# Designing a minibinder for a cyanobacterial nucleotidyltransferase domain

The starting design is a helical minibinder of 72 residues that rests its third and fourth helices against a nucleotidyltransferase domain-containing protein from Cyanophyceae. All structures and binding effects described here come from prediction, not experiment.

Target sequence: MKSLQSLSQLPISNTLEACKTVLVSHYGQRLKGLILFGSAARQEMTDASDIDLLAVLPSKLDHVQELSTLVDLIYPLELEATHWISIKPAAQDEFEAGSTQLYRNIQKEGIHLL

Starting binder sequence: SANEEFMAALREVFRQYPELRPYLADAFRIGRVSDEAFREFLAAFSEAYGRDEEALDRLQRLLRLRRPAKSQ

Predicted starting complex, target first:
Amino acid sequence: MKSLQSLSQLPISNTLEACKTVLVSHYGQRLKGLILFGSAARQEMTDASDIDLLAVLPSKLDHVQELSTLVDLIYPLELEATHWISIKPAAQDEFEAGSTQLYRNIQKEGIHLL
Amino acid sequence: SANEEFMAALREVFRQYPELRPYLADAFRIGRVSDEAFREFLAAFSEAYGRDEEALDRLQRLLRLRRPAKSQ
């Protein structure tokens, strides 16, 4: 049930498709998941809301290095978007284990873009 | 200016994360951060706070502020 078609009515759908394209192009098979979460996933966005994305990557990642890479990849899209894009890397094993409340919330409410 | 906003965000990091202070001391005296100093700061950040989600949220803001402003 979680698809970009269900989001086509939102003003952010073009931004989400662009993010997916850029991240898939860069990471290829290493992109294990891309998940929309937060207010957008709950259909509660305001003009002040960020677009919240989780990029699930293979375990044993350097979170700071991957965050820097993700910010560089997304920044051109952010310049054209109507909302800021908050993107976070997650190690696959930690996300799947639900190691934080954030990850457990994303597992319940997130919309998978892959 | 973009540098002033970036330096203000660094001051917040300086107050919140004592382990990073040695890497920021010259930045406040000089009023800017070189690319080399920023890379060293990122390495220290990763070692001390690389798994701290609140710290990583603050880092994302720093990374944005270091980018050029929108052309429009």

Binder residues L42, L56, L59, Q60 and L63 cover a nonpolar stripe on a target helix, formed by V64, L67 and V71. Around it, binder R51, D57, R64 and R67 make salt bridges to target E94, K88, E78 and D72, respectively. Binder S46 hydrogen-bonds to target D62.

Each trial changes the binder and is compared with the baseline, the best design up to that point.

## Trial 1: S46M, L63Q and A69T

What happens with S46M in helix 3 and L63Q and A69T in helix 4? Computed binding falls sharply, and the variant cannot be placed reliably on the target. Methionine lacks the hydroxyl that S46 offers target D62, while glutamine puts a polar group where L63 meets target L67, S68 and V71. A69 only grazes target Y75. Either of the first two changes could be responsible, and the baseline stays.

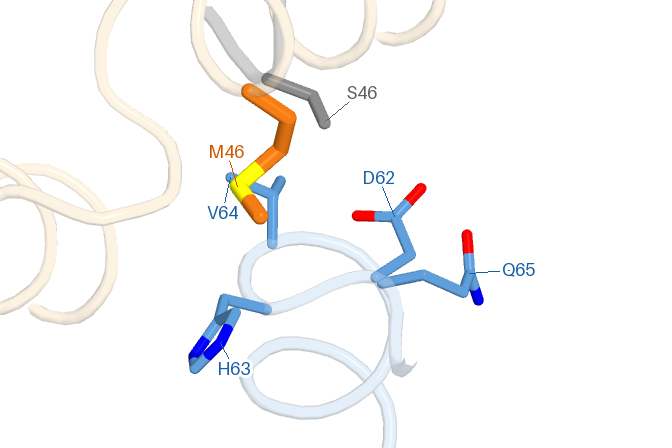
S46M, overlaid on the earlier design's pose near target D62, H63, V64 and Q65, with the old side chain gray, the new one orange and the target blue. In every panel, a dashed line is a polar contact in that particular model; the text goes by what most predictions agree on, which may be fewer bonds.

## Trial 2: F14A and Q16R

How do F14A and Q16R, both in helix 1, affect the complex? They are predicted to stabilize it and are carried forward. Neither position keeps a contact with the target before or after, so the interface offers no explanation. An indirect effect on the binder's fold or charge is possible.

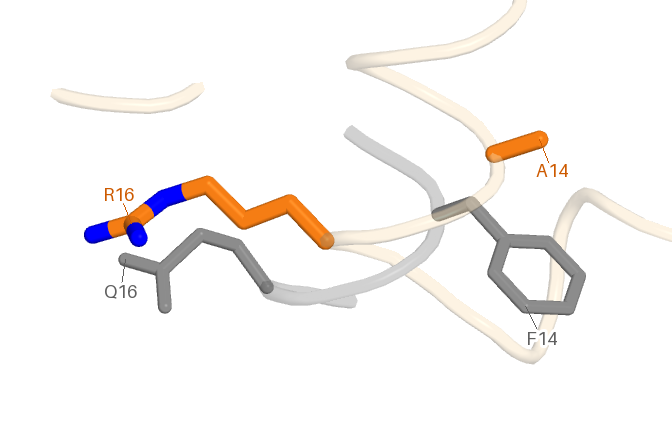
F14A and Q16R, with no target residue near enough to draw.

## Trial 3: R67F

What does R67F do in helix 4? Computed binding goes down, and the arginine stays. Both side chains lie against target D72 and Y75, but only arginine forms a salt bridge with D72. A rigid, uncharged ring may be a poor neighbor for that carboxylate, although this trial cannot separate shape from charge.

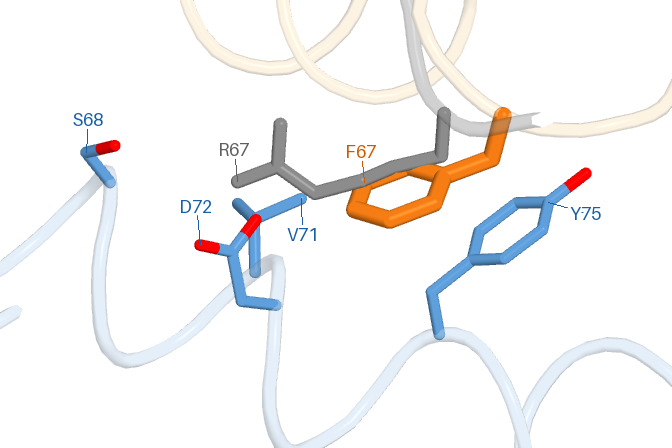
R67F beside target S68, V71, D72 and Y75.

## Trial 4: A9Y, L42K and R51G

What follows from A9Y in helix 1, L42K in helix 3 and R51G in the loop after it? The set is predicted to destabilize the complex severely and is discarded. No dependable bound structure emerges. Lysine brings a charge to where L42 touches nonpolar target V64, and glycine removes the side chain that reaches target H63 and E94. Both are plausible causes, whereas A9 has no lasting target contact to lose.

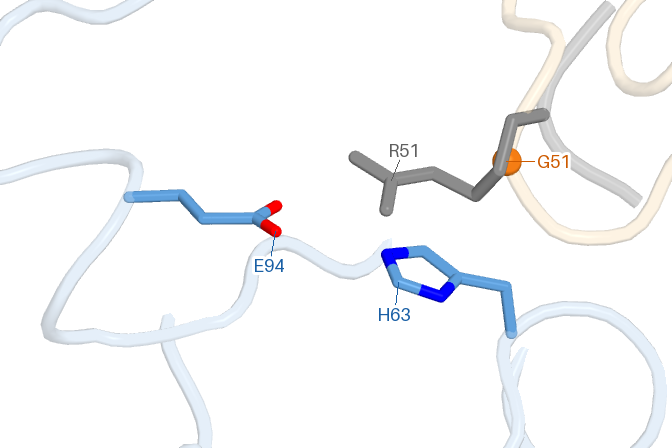
R51G near target H63 and E94.

## Trial 5: S46W, R67N and P68L

How does the binder fare with S46W in helix 3 and R67N and P68L in helix 4? Computed binding drops, leaving the baseline in place. W46 leans on target H63 and V64 but gives up the hydrogen bond to D62. N67 hydrogen-bonds to target D72 in place of the salt bridge, and L68, like proline, only brushes target Y75. Binder R51 also loses target H63 and E94, and L59 loses target V64, perhaps because the tryptophan crowds that end of the interface.

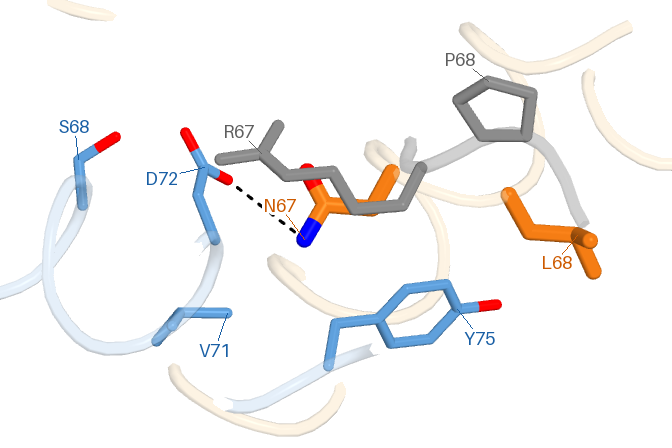
R67N and P68L beside target S68, V71, D72 and Y75.

## Trial 6: P68A

What about P68A alone, late in helix 4? It is predicted to stabilize the complex greatly and joins the baseline. Either residue makes only glancing contact with target Y75. Elsewhere, binder F45 gains contact with target V64, while Q60 loses a hydrogen bond to the backbone of target I85 and R67 loses some packing against target D72.

These shifts hardly explain so large a gain. Proline lacks the backbone NH that a helix uses for hydrogen bonding, so alanine may give a more regular helix. Leucine could do the same, but its companion changes in trial 5 may have hidden any benefit.

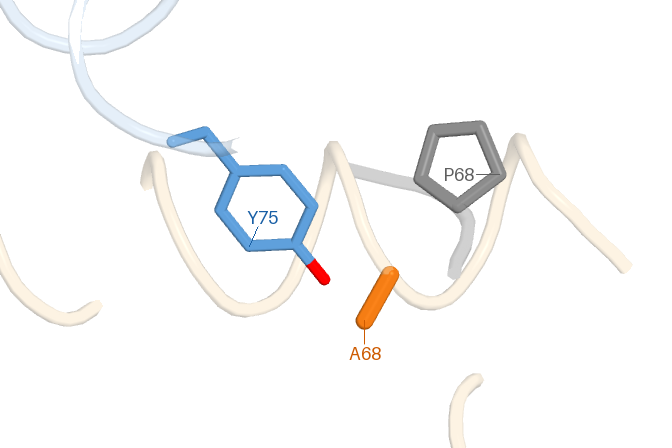
P68A next to target Y75.

## Trial 7: R51S

What is the effect of R51S in the loop before helix 4? Computed binding goes down, so R51 is retained. Arginine lies along target H63 and pairs with E94, while the short, neutral serine holds on to neither. Binder F45 also slips off target V64. The position appears to need both reach and positive charge.

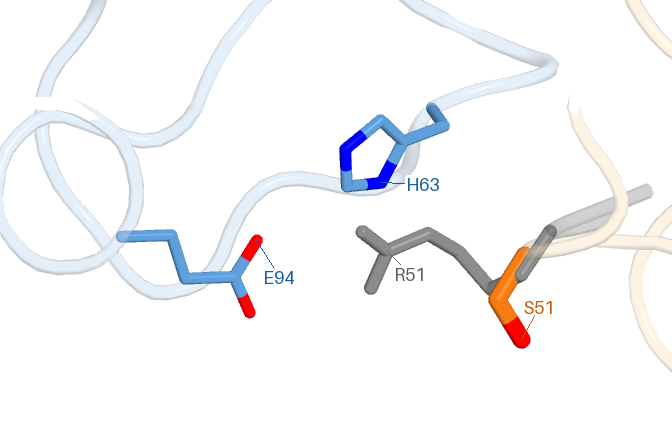
R51S near target H63 and E94.

## Trial 8: L59I

How does L59I in helix 4 turn out? It is predicted to destabilize the complex greatly and is not kept. Leucine rests on target V64 and L67, whereas isoleucine only skims L67. A new hydrogen bond from binder Q60 to target S86 and closer contact between A68 and target Y75 do not compensate. Isoleucine is the same size but branches nearer the backbone, which suggests that shape matters here as well as hydrophobicity.

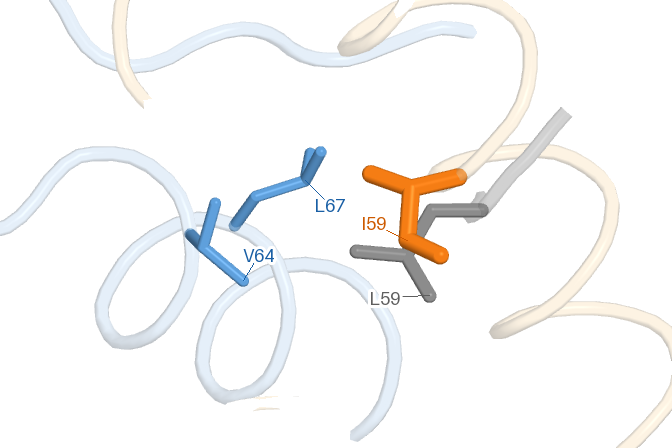
L59I beside target V64 and L67.

## Trial 9: R11E, I30Q and S71D

What comes of R11E in helix 1, I30Q in helix 2 and S71D in helix 4? Computed binding goes up, and all three enter the baseline. Positions 11 and 30 stay clear of the target, and D71 just reaches target Y75. Binder A68 settles against that tyrosine as F45 leaves target V64. These small shifts give no clear explanation, and no single change can take the credit.

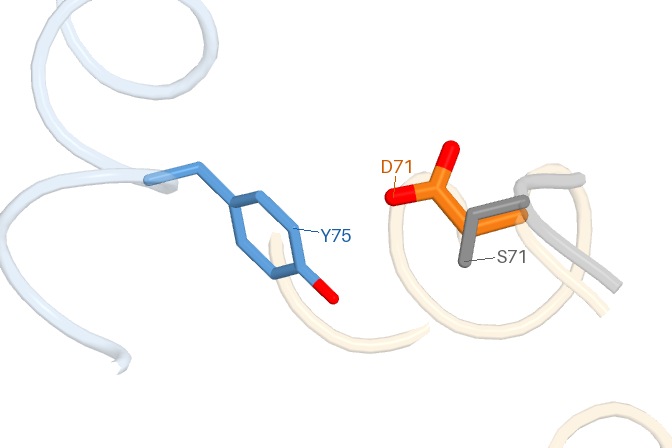
S71D next to target Y75.

## Trial 10: L56F

What happens with L56F, early in helix 4? Computed binding falls steeply, and leucine stays. L56 touches target L67, while the ring spreads across H63, V64, L67 and P89. Binder Q60 gains a hydrogen bond to the backbone of target I85, but S46 loses its bond to target D62. The ring may disturb how the neighboring residues sit, so touching more of the target need not mean fitting it better.

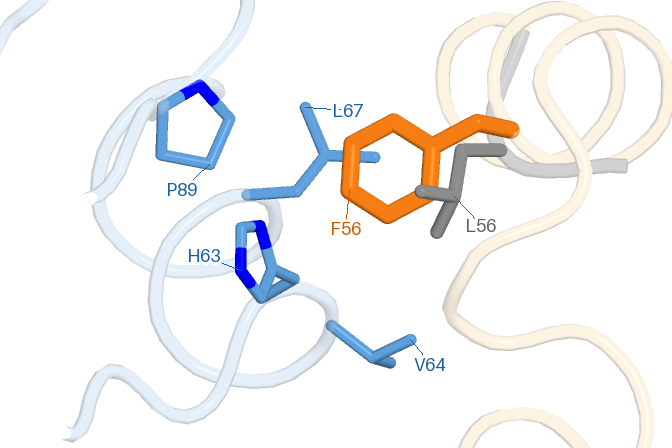
L56F among target H63, V64, L67 and P89.

## Trial 11: E53S, L56Y and A68D

How do E53S, L56Y and A68D work together along helix 4? A large destabilization of the complex is predicted, and none is kept. Position 53 remains peripheral. Y56 hydrogen-bonds to target H63 and contacts L67, K88 and P89, while D68 swaps packing against target Y75 for a hydrogen bond.

Binder D57 and Q60 gain hydrogen bonds too, but the S46 bond to target D62 disappears, L59 leaves target V64 and Q60 leaves target L67. The resemblance to L56F points toward the ring, without clearing the other changes.

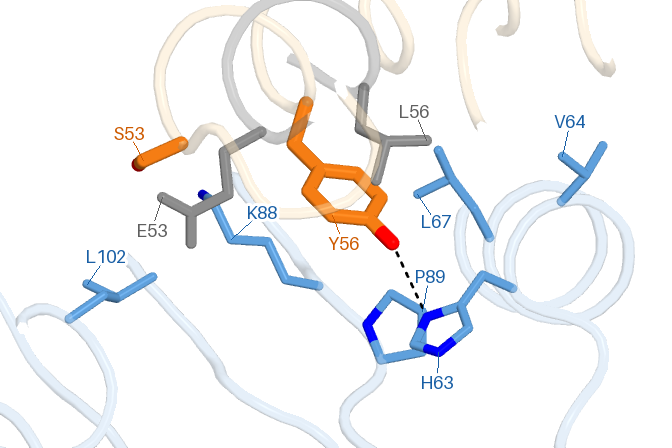
L56Y and E53S near target H63, V64, L67, K88, P89 and L102.

## Trial 12: R51L, L56A and R67Y

What results from R51L in the loop with L56A and R67Y in helix 4? Computed binding goes far down, so the baseline stands. L51 contacts target H63, V64, L67 and P89 but cannot pair with E94. A56 touches target K88 instead of L67, which binder Q60 also leaves. Y67 lies against target V71, D72 and Y75, hydrogen-bonding to D72 without a salt bridge. Lost charge pairs and altered packing on target L67 could both contribute.

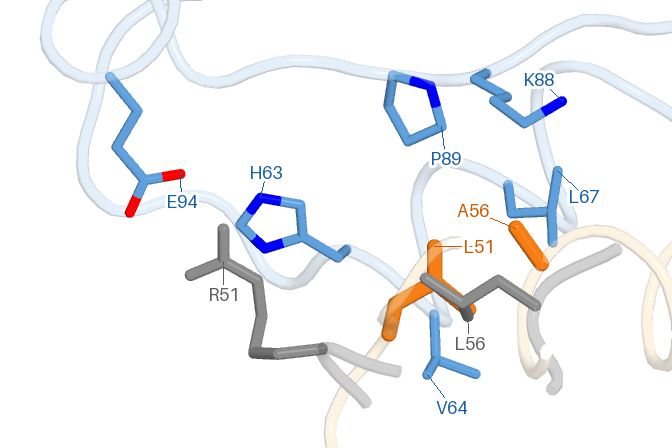
R51L and L56A near target H63, V64, L67, K88, P89 and E94.

## Trial 13: E11R, R61P and D71S

What if E11R in helix 1 and D71S in helix 4 restore the starting residues, alongside R61P in helix 4? The combination is predicted to destabilize the complex and is dropped. Positions 11 and 61 make no persistent target contact, and position 71 still grazes target Y75. Binder F45 and L56 gain contact with target V64, while R67 loses its hydrogen bond to the backbone of target D72. Proline may distort the binding helix, but the reversions could matter as well.

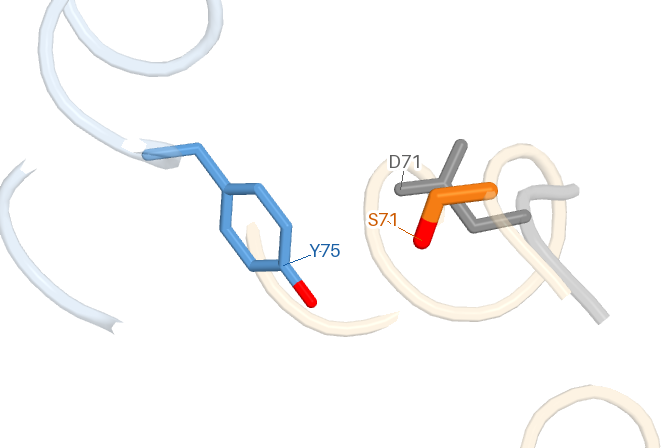
D71S next to target Y75.

## Trial 14: G50Y and L56Q

Where do G50Y in the loop and L56Q in helix 4 leave the design? Computed binding is much lower, and both are set aside. Y50 presses against target H63, which glycine only approaches, and Q56 contacts target K88 in place of L67. Binder S46, R51 and L59 lose contacts with target D62, H63 and V64, respectively. The tyrosine may crowd the loop, and polar glutamine probably suits the nonpolar stripe poorly.

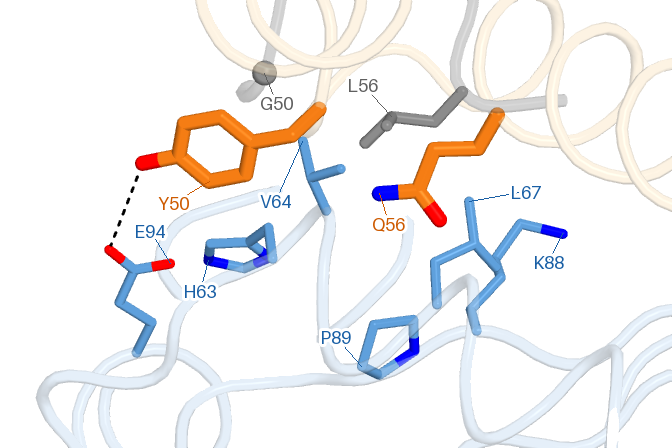
L56Q and G50Y near target H63, V64, L67, K88, P89 and E94.

## Trial 15: E53I and R67L

What do E53I and R67L, both in helix 4, do? Computed binding is essentially unchanged, and the baseline is retained. Position 53 trades a faint contact with target L102 for one with K88. Binder L67 gives up arginine's bonds to target D72 and nestles against V71 and Y75, while Q60 and the A68 backbone gain hydrogen bonds to the target. The D72 salt bridge thus seems replaceable, perhaps by well-fitting nonpolar contact, though E53I could be masking a loss.

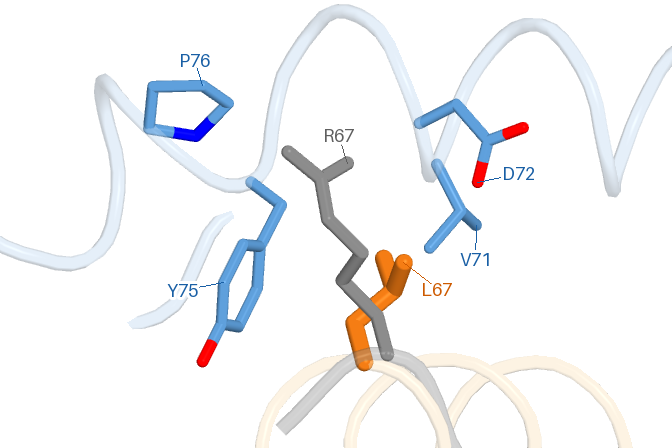
R67L beside target V71, D72, Y75 and P76.

## Trial 16: D57K

How does the complex respond to D57K in helix 4? The change is predicted to destabilize it, so aspartate stays. D57 forms a salt bridge with target K88, which the new lysine scarcely reaches. Replacing an attraction with like charges probably explains the decline, which a new hydrogen bond from binder Q60 to the backbone of target I85 does not offset.

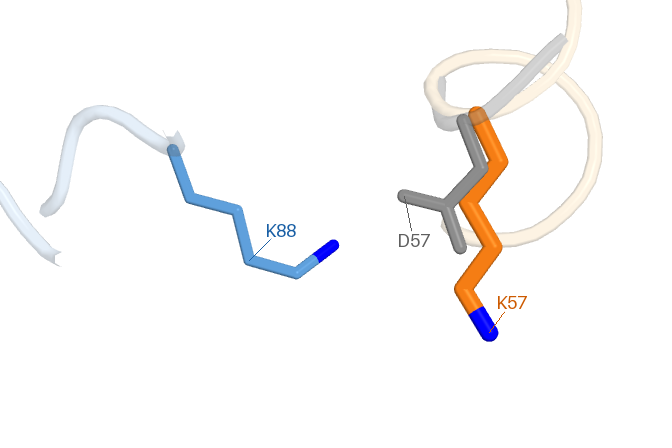
D57K near target K88.

## The final design

The best design comes from trial 9 and carries R11E, F14A, Q16R, I30Q, P68A and S71D. Its computed binding is far stronger than the start's, and its interface is modelled with confidence.

Final binder sequence: SANEEFMAALEEVARRYPELRPYLADAFRQGRVSDEAFREFLAAFSEAYGRDEEALDRLQRLLRLRRAAKDQ

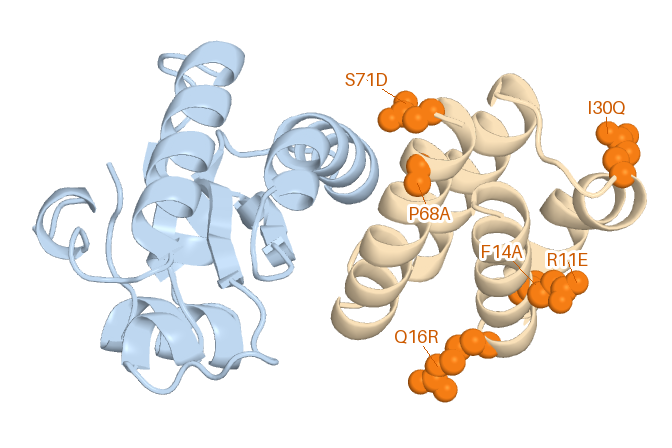
The whole final complex, with the target pale blue, the binder pale orange and side chains that differ from the start as orange spheres.

## What this target wants from a binder

The predictions favor closely fitting nonpolar side chains over target V64, L67 and V71, supplied by binder L42, L56, L59 and L63. The evidence is clearest at 56 and 59, where phenylalanine and isoleucine, respectively, each carry a large predicted cost. L42 and L63 are changed only in combinations.

Around this stripe, the predictions favor arginine at binder position 51 for target H63 and E94, and aspartate at 57 for target K88. Position 67 does well with arginine and may accept leucine, but fares worse with phenylalanine. Serine at 46 supplies a hydrogen bond to target D62. Binder Q60 and R64 reach the target's strand, and R64 also pairs with target E78, though neither is tested by a change.

Alanine is strongly favored over proline at binder position 68, plausibly because it supports the binding helix. The modelled results argue against proline in that helix, rings at 56, a positive charge facing target K88, and extra contacts gained at the expense of the existing fit.